User: The target is a DOMON-like domain-containing protein from Betaproteobacteria: MFPFEFIRSLRPHPATPAPVVRSIEAHAERRADGALELAWCLRGDMARLLIPEPGTPECTDGLWEHSCFEAFVGVVGDAAYREFNFSPSGQWASYAFANYRQREEGPVDFSPPKIVARRFAGRLEMEAVIASADLPPMAAKARLQMALAAVVEAADTVDGCHSYWALQHPAARPDFHHRDGFTLELPPPSSSSPSTPA

The starting nanobody, numbered sequentially along its chain, is: QVQLQESGGGLVQPGGSLRLSCAASGFTFSDLAMRWYRQAPGEEREFVAFIGASGGDTNYADSVKGRFTISRDNGKNTLYLQMNSLKPEDTAVYFCVALDEDYYQSWGQGTQVTVSS

A model of the two together, with the target as the first chain:
Amino acid sequence: MFPFEFIRSLRPHPATPAPVVRSIEAHAERRADGALELAWCLRGDMARLLIPEPGTPECTDGLWEHSCFEAFVGVVGDAAYREFNFSPSGQWASYAFANYRQREEGPVDFSPPKIVARRFAGRLEMEAVIASADLPPMAAKARLQMALAAVVEAADTVDGCHSYWALQHPAARPDFHHRDGFTLELPPPSSSSPSTPA
Amino acid sequence: QVQLQESGGGLVQPGGSLRLSCAASGFTFSDLAMRWYRQAPGEEREFVAFIGASGGDTNYADSVKGRFTISRDNGKNTLYLQMNSLKPEDTAVYFCVALDEDYYQSWGQGTQVTVSS
């Protein structure tokens, strides 16, 4: 296993403070076969959060209504992007956009991602793998431009029912689709990829 | 502008029932999921119930499961909370909440429910 290279702390949007959440770390890495490996670690007072229970994995709209983890994947220089939502329940949703909040015309046949959620006292770990075929169409040397995000639903709260976490919040309200928030760039996968010792 | 107005609160004896209503305006009610939260004196607001936009997907806090039923009438732009088998611990101000696609959280002003002998 190669170590993850791009570990980042997510920030709560200033309009939705969440003192019950201590931190959310996230990272993304391209595999040699072009798949995208994603992970999040949410730390906080888990008893004060609403975390979806384990359930049957399936494609489900509206996951953002509850605690979920999200990745937005575009190609540098291209307005199109894809949104991938992952629930701790194992439910998922994938969407293709031609431009800011404009769904692509015609069907896009997404494969189910691999999702693992691990629950501990004081933290939630999430992992997901997106197949390369589910990423936006791109040239061989294209770089990905990504946002990593989370929605956290509170069981109790001082300031609101949901907090919105992202690498960057470019707008006065939470807006994960805003392209200026796609601040993580990933290089293309290696063209030949021998195992490398640590 | 999203506007939410709760009603139907009051004083009720333990074991009694109340039905809360939340009148909604300023948005397309049938497009948004809705929630009830409550706040007892000196405490933080706590989740009570959730209902999806179409009315079929519901979730409840453990403390109210089996006693409370959330529902909605999209033709009347109204959210409901039927509260049965009320306990003193249910005493609180009850708020309805809408969360729109732009992640704007709108809260009503609340309605008081008091459960005491």

Expert: Every structure and binding change here is a computational prediction, not an observation.

User: If we make F50W in the binder, do we lose affinity?

Expert: Yes, predicted affinity falls. Phe50 in CDR2 rests against the target's Glu65 and His66, while tryptophan keeps only His66. The larger ring may fit this spot less well. The starting design remains the parent, the best so far, on which each step is made.

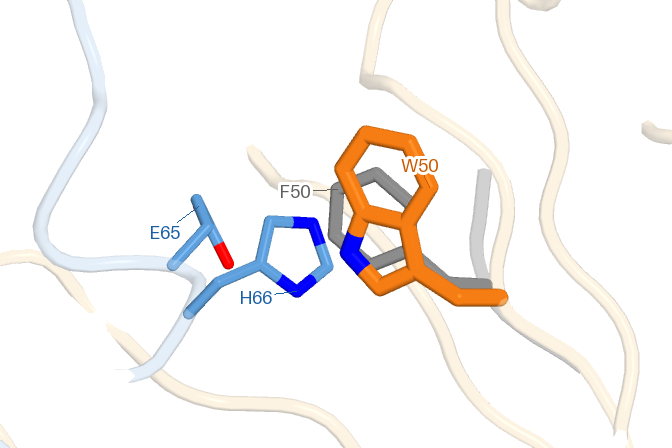
F50W beside target Glu65 and His66, with the old side chain gray, the new one orange and target residues blue. Only one of the repeated predictions is pictured each time, with dashes for its possible hydrogen bonds; the discussion ignores those that don't recur across predictions.

User: Does D100T with Y103D undermine what the parent does well?

Expert: Yes, it severely undermines predicted binding, so the pair is dropped. In the parent's CDR3, Asp100 only grazes the target's Trp64, while Tyr103 nestles against target Tyr164, Pro174 and Phe176. The variant cannot be placed reliably. A small, charged aspartate probably suits that nonpolar patch poorly, though the two mutations are not separated.

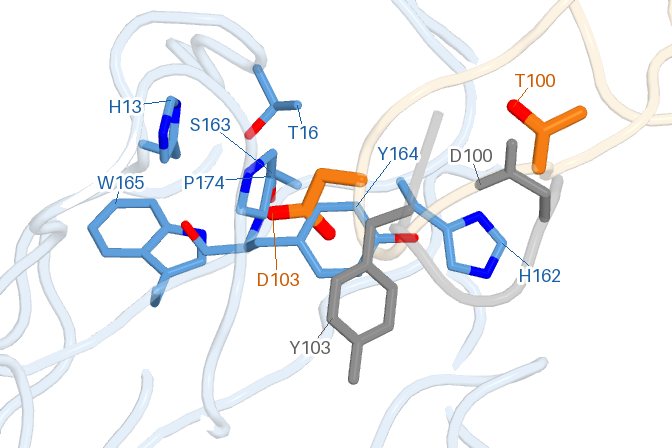
Y103D and D100T laid onto the parent's pose, near target His162, Tyr164 and Pro174.

User: Is R35Q with Y104W a gain or a loss for binding?

Expert: A large predicted loss, and neither is kept. Arg35 in CDR1 forms salt bridges with the target's Glu65 and Glu153, and hydrogen bonds to its His162 and Glu65 backbone. Tyr104 in CDR3 leans on target Arg173. No dependable binding arrangement emerges for the variant. Glutamine lacks arginine's charge and reach, a plausible cause, but the tryptophan could contribute.

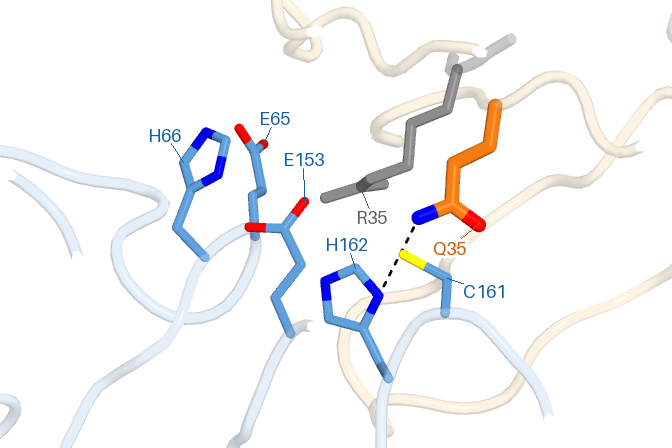
R35Q among target Glu65, Glu153 and His162.

User: What's the verdict on Y103F?

Expert: Neutral. Predicted binding is about the same, and the parent keeps tyrosine. Phenylalanine retains the contacts with target Tyr164, Pro174 and Phe176 and also reaches Trp64. This suggests that the ring's packing matters here and the hydroxyl is dispensable.

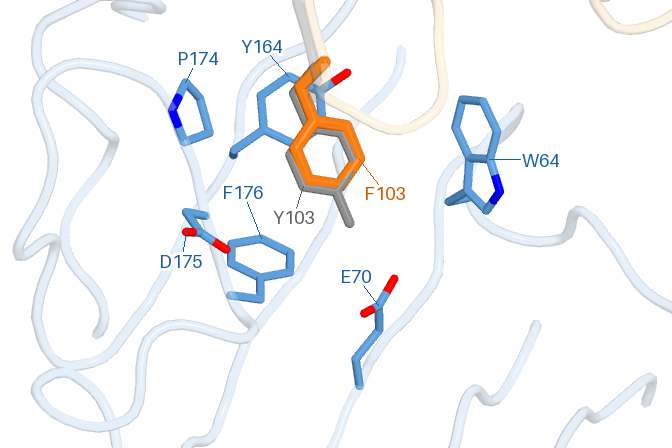
Y103F with target Trp64, Tyr164, Pro174 and Phe176.

User: Does the variant with A33S and E101R hold on to the target more tightly?

Expert: Yes, as modelled, and it becomes the parent. Ala33 in CDR1 simply touches the target's Glu65, whereas serine hydrogen bonds to it. Binder position 101 in CDR3 hardly meets the target's own Arg101 before or after. The new hydrogen bond is an appealing explanation, but either mutation could be responsible.

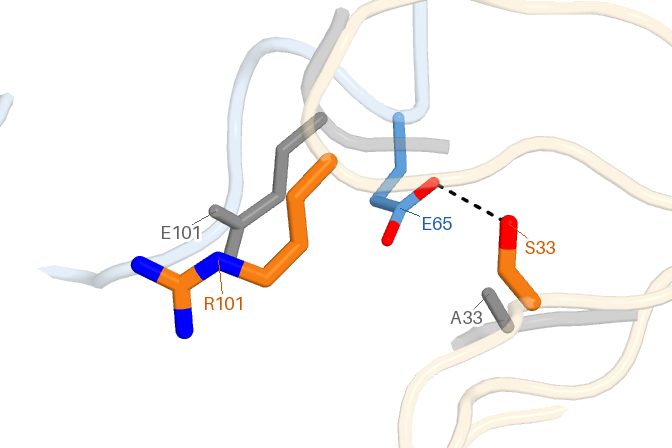
A33S and E101R, shown with target Glu65.

User: Would R35I bind more weakly than this parent, or more strongly?

Expert: Far more weakly, by prediction, so arginine stays. Isoleucine still touches the target's Cys161 but gives up the salt bridge to Glu153 and the hydrogen bonds to His162 and the Glu65 backbone. Binder Asp57 gains a hydrogen bond to target His66, yet also approaches the similarly charged Glu65. Nonpolar packing apparently cannot replace a positive charge at this acidic site.

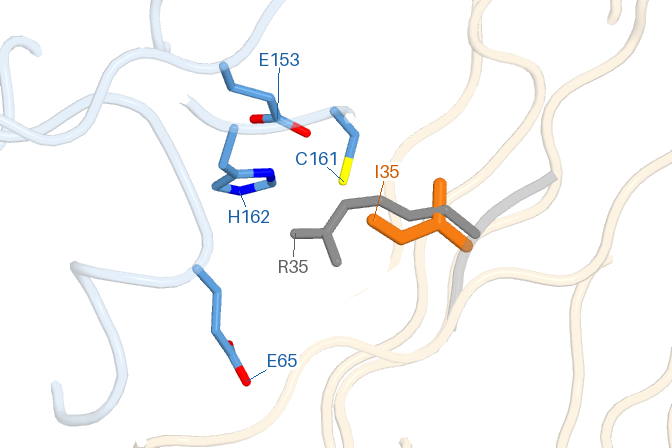
R35I with target Glu65, Glu153, Cys161 and His162.

User: If we make S33G and Y104D, do we lose affinity?

Expert: No, predicted affinity is kept, though with no gain the parent stands. Gly33 hydrogen bonds to the target's Glu65 through its backbone, replacing serine's bond. Asp104 stays against target Arg173 and adds a salt bridge. That charge pair may be worth little, or the glycine may offset it.

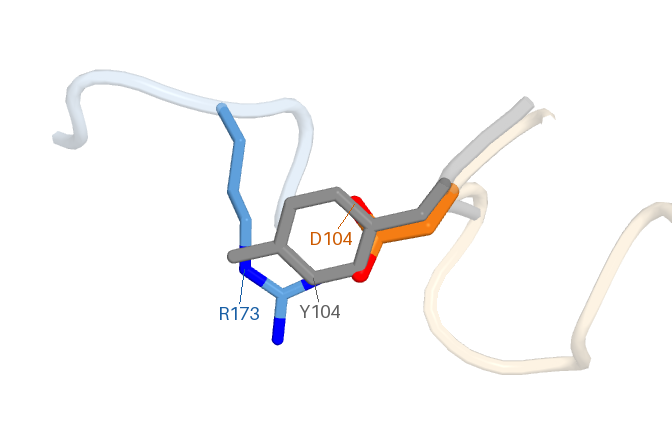
Y104D beside target Arg173.

User: Does L99N with Y103H undermine the parent's hold?

Expert: Yes, computed binding weakens, and both are set aside. In CDR3, Leu99 lies against the target's His162, and asparagine hydrogen bonds to it instead. His103 keeps target Tyr164 and Pro174, adding a hydrogen bond to the former, but loses Trp64. Binder Gln105 also loses its contacts with target His162. The new polar bonds seem not to repay what is lost.

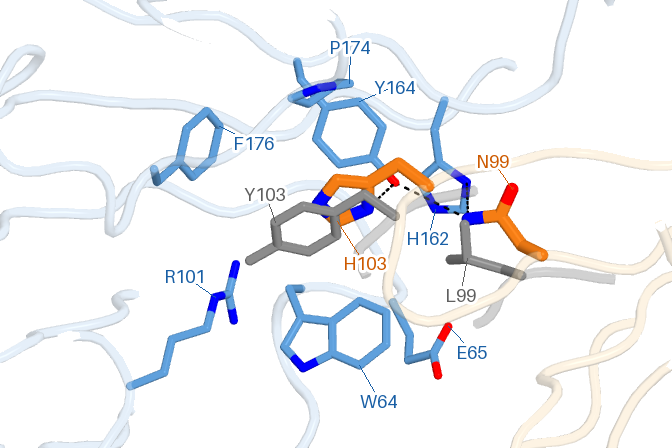
Y103H and L99N near target Trp64, His162, Tyr164 and Pro174.

User: Is R35N with N59W a gain or a loss, in your view?

Expert: A heavy loss in the predictions, leaving the parent unchanged. Asn35 only brushes the target's Glu153 and Cys161, without arginine's polar network, and binder Ser33 loses its hydrogen bond to target Glu65. In CDR2, Asn59 scarcely reaches target His66, while tryptophan hydrogen bonds to it and covers Leu50 and Pro52 too. Those additions probably cannot make up for the missing arginine.

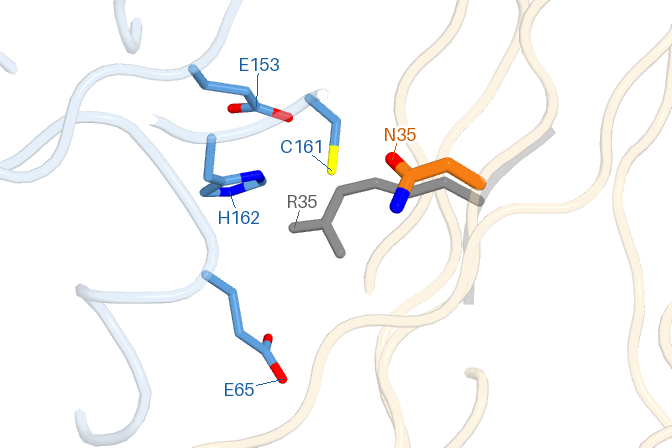
R35N with target Glu65, Glu153, Cys161 and His162.

User: What's the verdict on Y103M with Y104D?

Expert: Neutral, with computed binding similar, so neither carries forward. Met103 keeps the target's Tyr164 and Pro174 and trades Trp64 for Phe176, suggesting that a flexible nonpolar chain can stand in for the ring. Asp104 this time only skims target Arg173, so its earlier salt bridge looks unreliable.

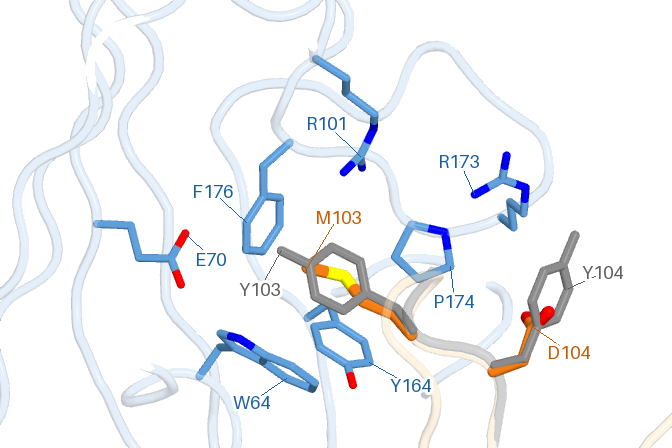
Y103M and Y104D near target Tyr164, Arg173, Pro174 and Phe176.

User: Does the R35L variant hold on more tightly?

Expert: No, its predicted grip loosens drastically, and it is discarded. There is no trustworthy pose from which to read new contacts. Leucine's side chain cannot supply arginine's bonds to target Glu65, Glu153 and His162, which likely explains why it fares like isoleucine.

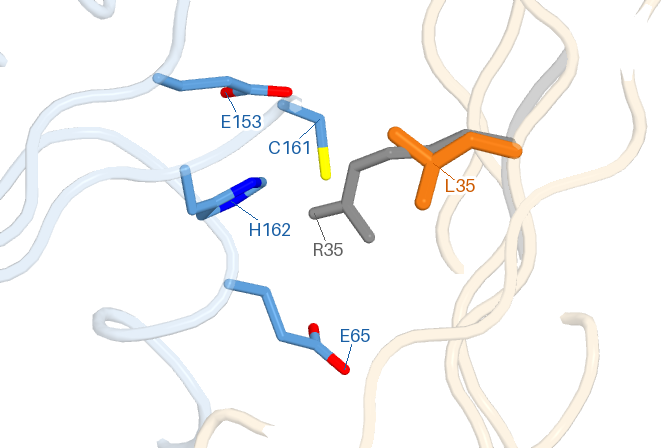
R35L with target Glu65, Glu153, Cys161 and His162.

User: Would S33K with Y104E bind more weakly than the parent, or more strongly?

Expert: Much more weakly, the model predicts, so the parent stays. Ser33 hydrogen bonds to the target's Glu65 and Tyr104 rests on its Arg173, but the variant's placement is uncertain. Both new charges look complementary, yet lysine may be too long for a spot that accepts alanine, serine and glycine. The glutamate's share is unknown.

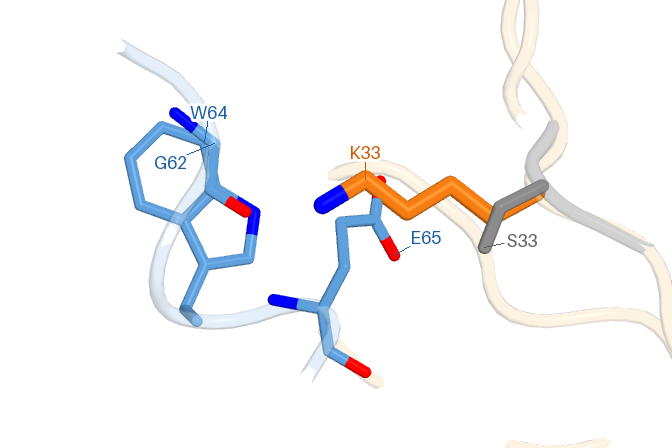
S33K laid onto the parent's pose, near target Gly62, Trp64 and Glu65.

User: If we make S33D and Y103W, do we lose affinity?

Expert: Yes, predicted affinity falls sharply, and both are dropped. No convincing complex emerges, so the reasons are inferences. Aspartate would replace serine's hydrogen bond donor with a negative charge beside the target's Glu65. Tryptophan may be too bulky where Tyr103 meets target Trp64, Tyr164 and Pro174.

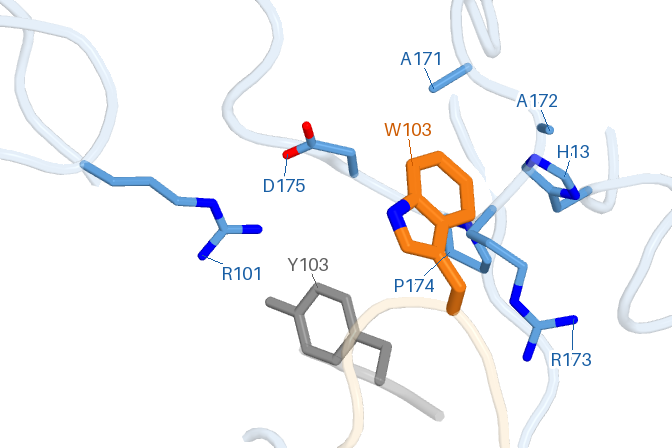
Y103W laid onto the parent's pose, near target Arg173, Pro174 and Asp175.

User: Does A53V with Y104F undermine what the parent already does well?

Expert: No, it builds on it, improving predicted binding and becoming the parent. Ala53 in CDR2 has no consistent contact, whereas valine reaches the target's Trp64 and makes a backbone hydrogen bond to Glu65. Phe104 lies on target Arg173 as tyrosine does. Binder Ser33 and Leu99 also gain contacts with target Trp64 and Cys161, respectively. Snugger packing may explain the gain, though neither mutation is tested alone.

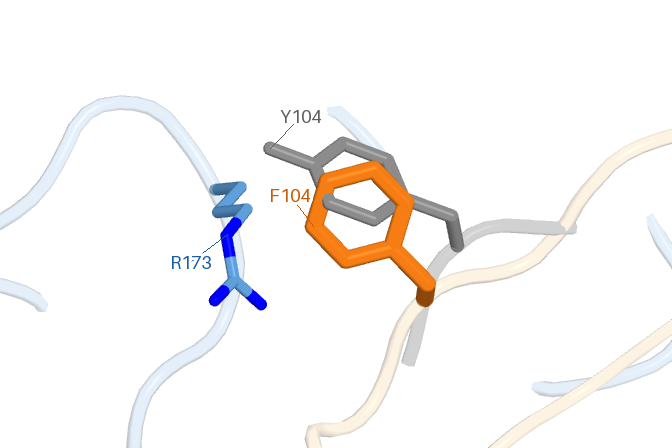
Y104F beside target Arg173.

User: Is D102E a gain or a loss for binding?

Expert: A predicted loss, so aspartate remains. Asp102 in CDR3 sits against the target's Arg101 and forms a salt bridge with it. Glutamate loses both interactions, keeping only the backbone hydrogen bond to target Arg173. The charge is identical, so the extra length probably misplaces it.

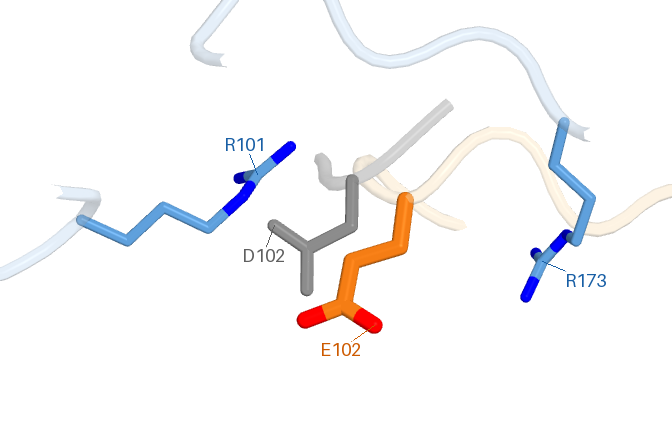
D102E with target Arg101 and Arg173.

User: What's the verdict on G52S?

Expert: Favourable: modelled binding improves, and the mutation is kept. Position 52 in CDR2 makes only glancing contact with the target's Glu65 as either residue, so its own contacts don't explain the gain. Neighbouring Val53 now also presses against that glutamate, perhaps because serine steadies the loop.

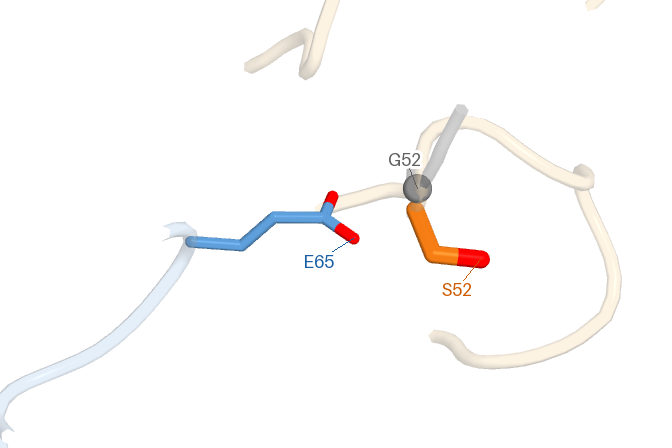
G52S beside target Glu65.

User: Which design is best overall?

Expert: The one carrying A33S, G52S, A53V, E101R and Y104F. It is predicted to bind far better than the start, with a confidently modelled interface.

Its sequence is: QVQLQESGGGLVQPGGSLRLSCAASGFTFSDLSMRWYRQAPGEEREFVAFISVSGGDTNYADSVKGRFTISRDNGKNTLYLQMNSLKPEDTAVYFCVALDRDYFQSWGQGTQVTVSS

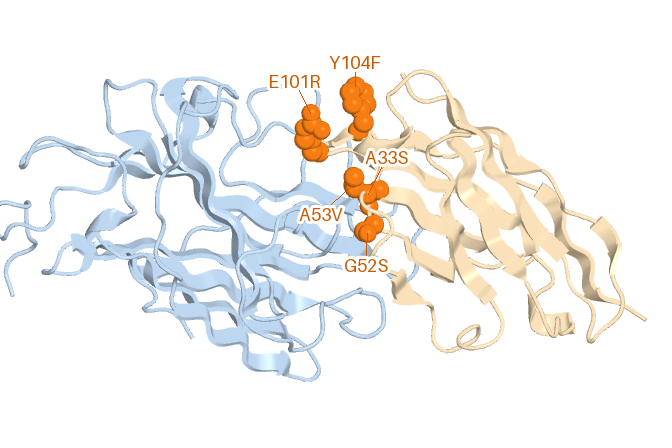
The final complex, with the target pale blue, the binder pale orange and side chains that differ from the start as orange spheres.

User: What does this target want from a binder?

Expert: Most clearly, the predictions favor arginine at binder position 35, facing target Glu65 and Glu153. Around the target's Trp64, Glu65 and His66, they favor a small residue at 33, phenylalanine at 50, serine at 52 and valine at 53, the last tested only alongside Phe104.

In CDR3, they favor tyrosine, phenylalanine or methionine at 103 against target Tyr164, Pro174 and Phe176, a short acidic residue at 102, and probably leucine at 99. Position 104 appears more tolerant. The binder's unmutated Tyr37, Arg45, Phe47 and Gln105 hydrogen bond to the target backbone between Ala154 and His162, and are sensible to preserve.

The predictions argue against replacing Arg35, enlarging Phe50 or lengthening Asp102. Less certainly, since the mutations come in pairs, they disfavor a charge at 33 and aspartate, histidine or tryptophan at 103.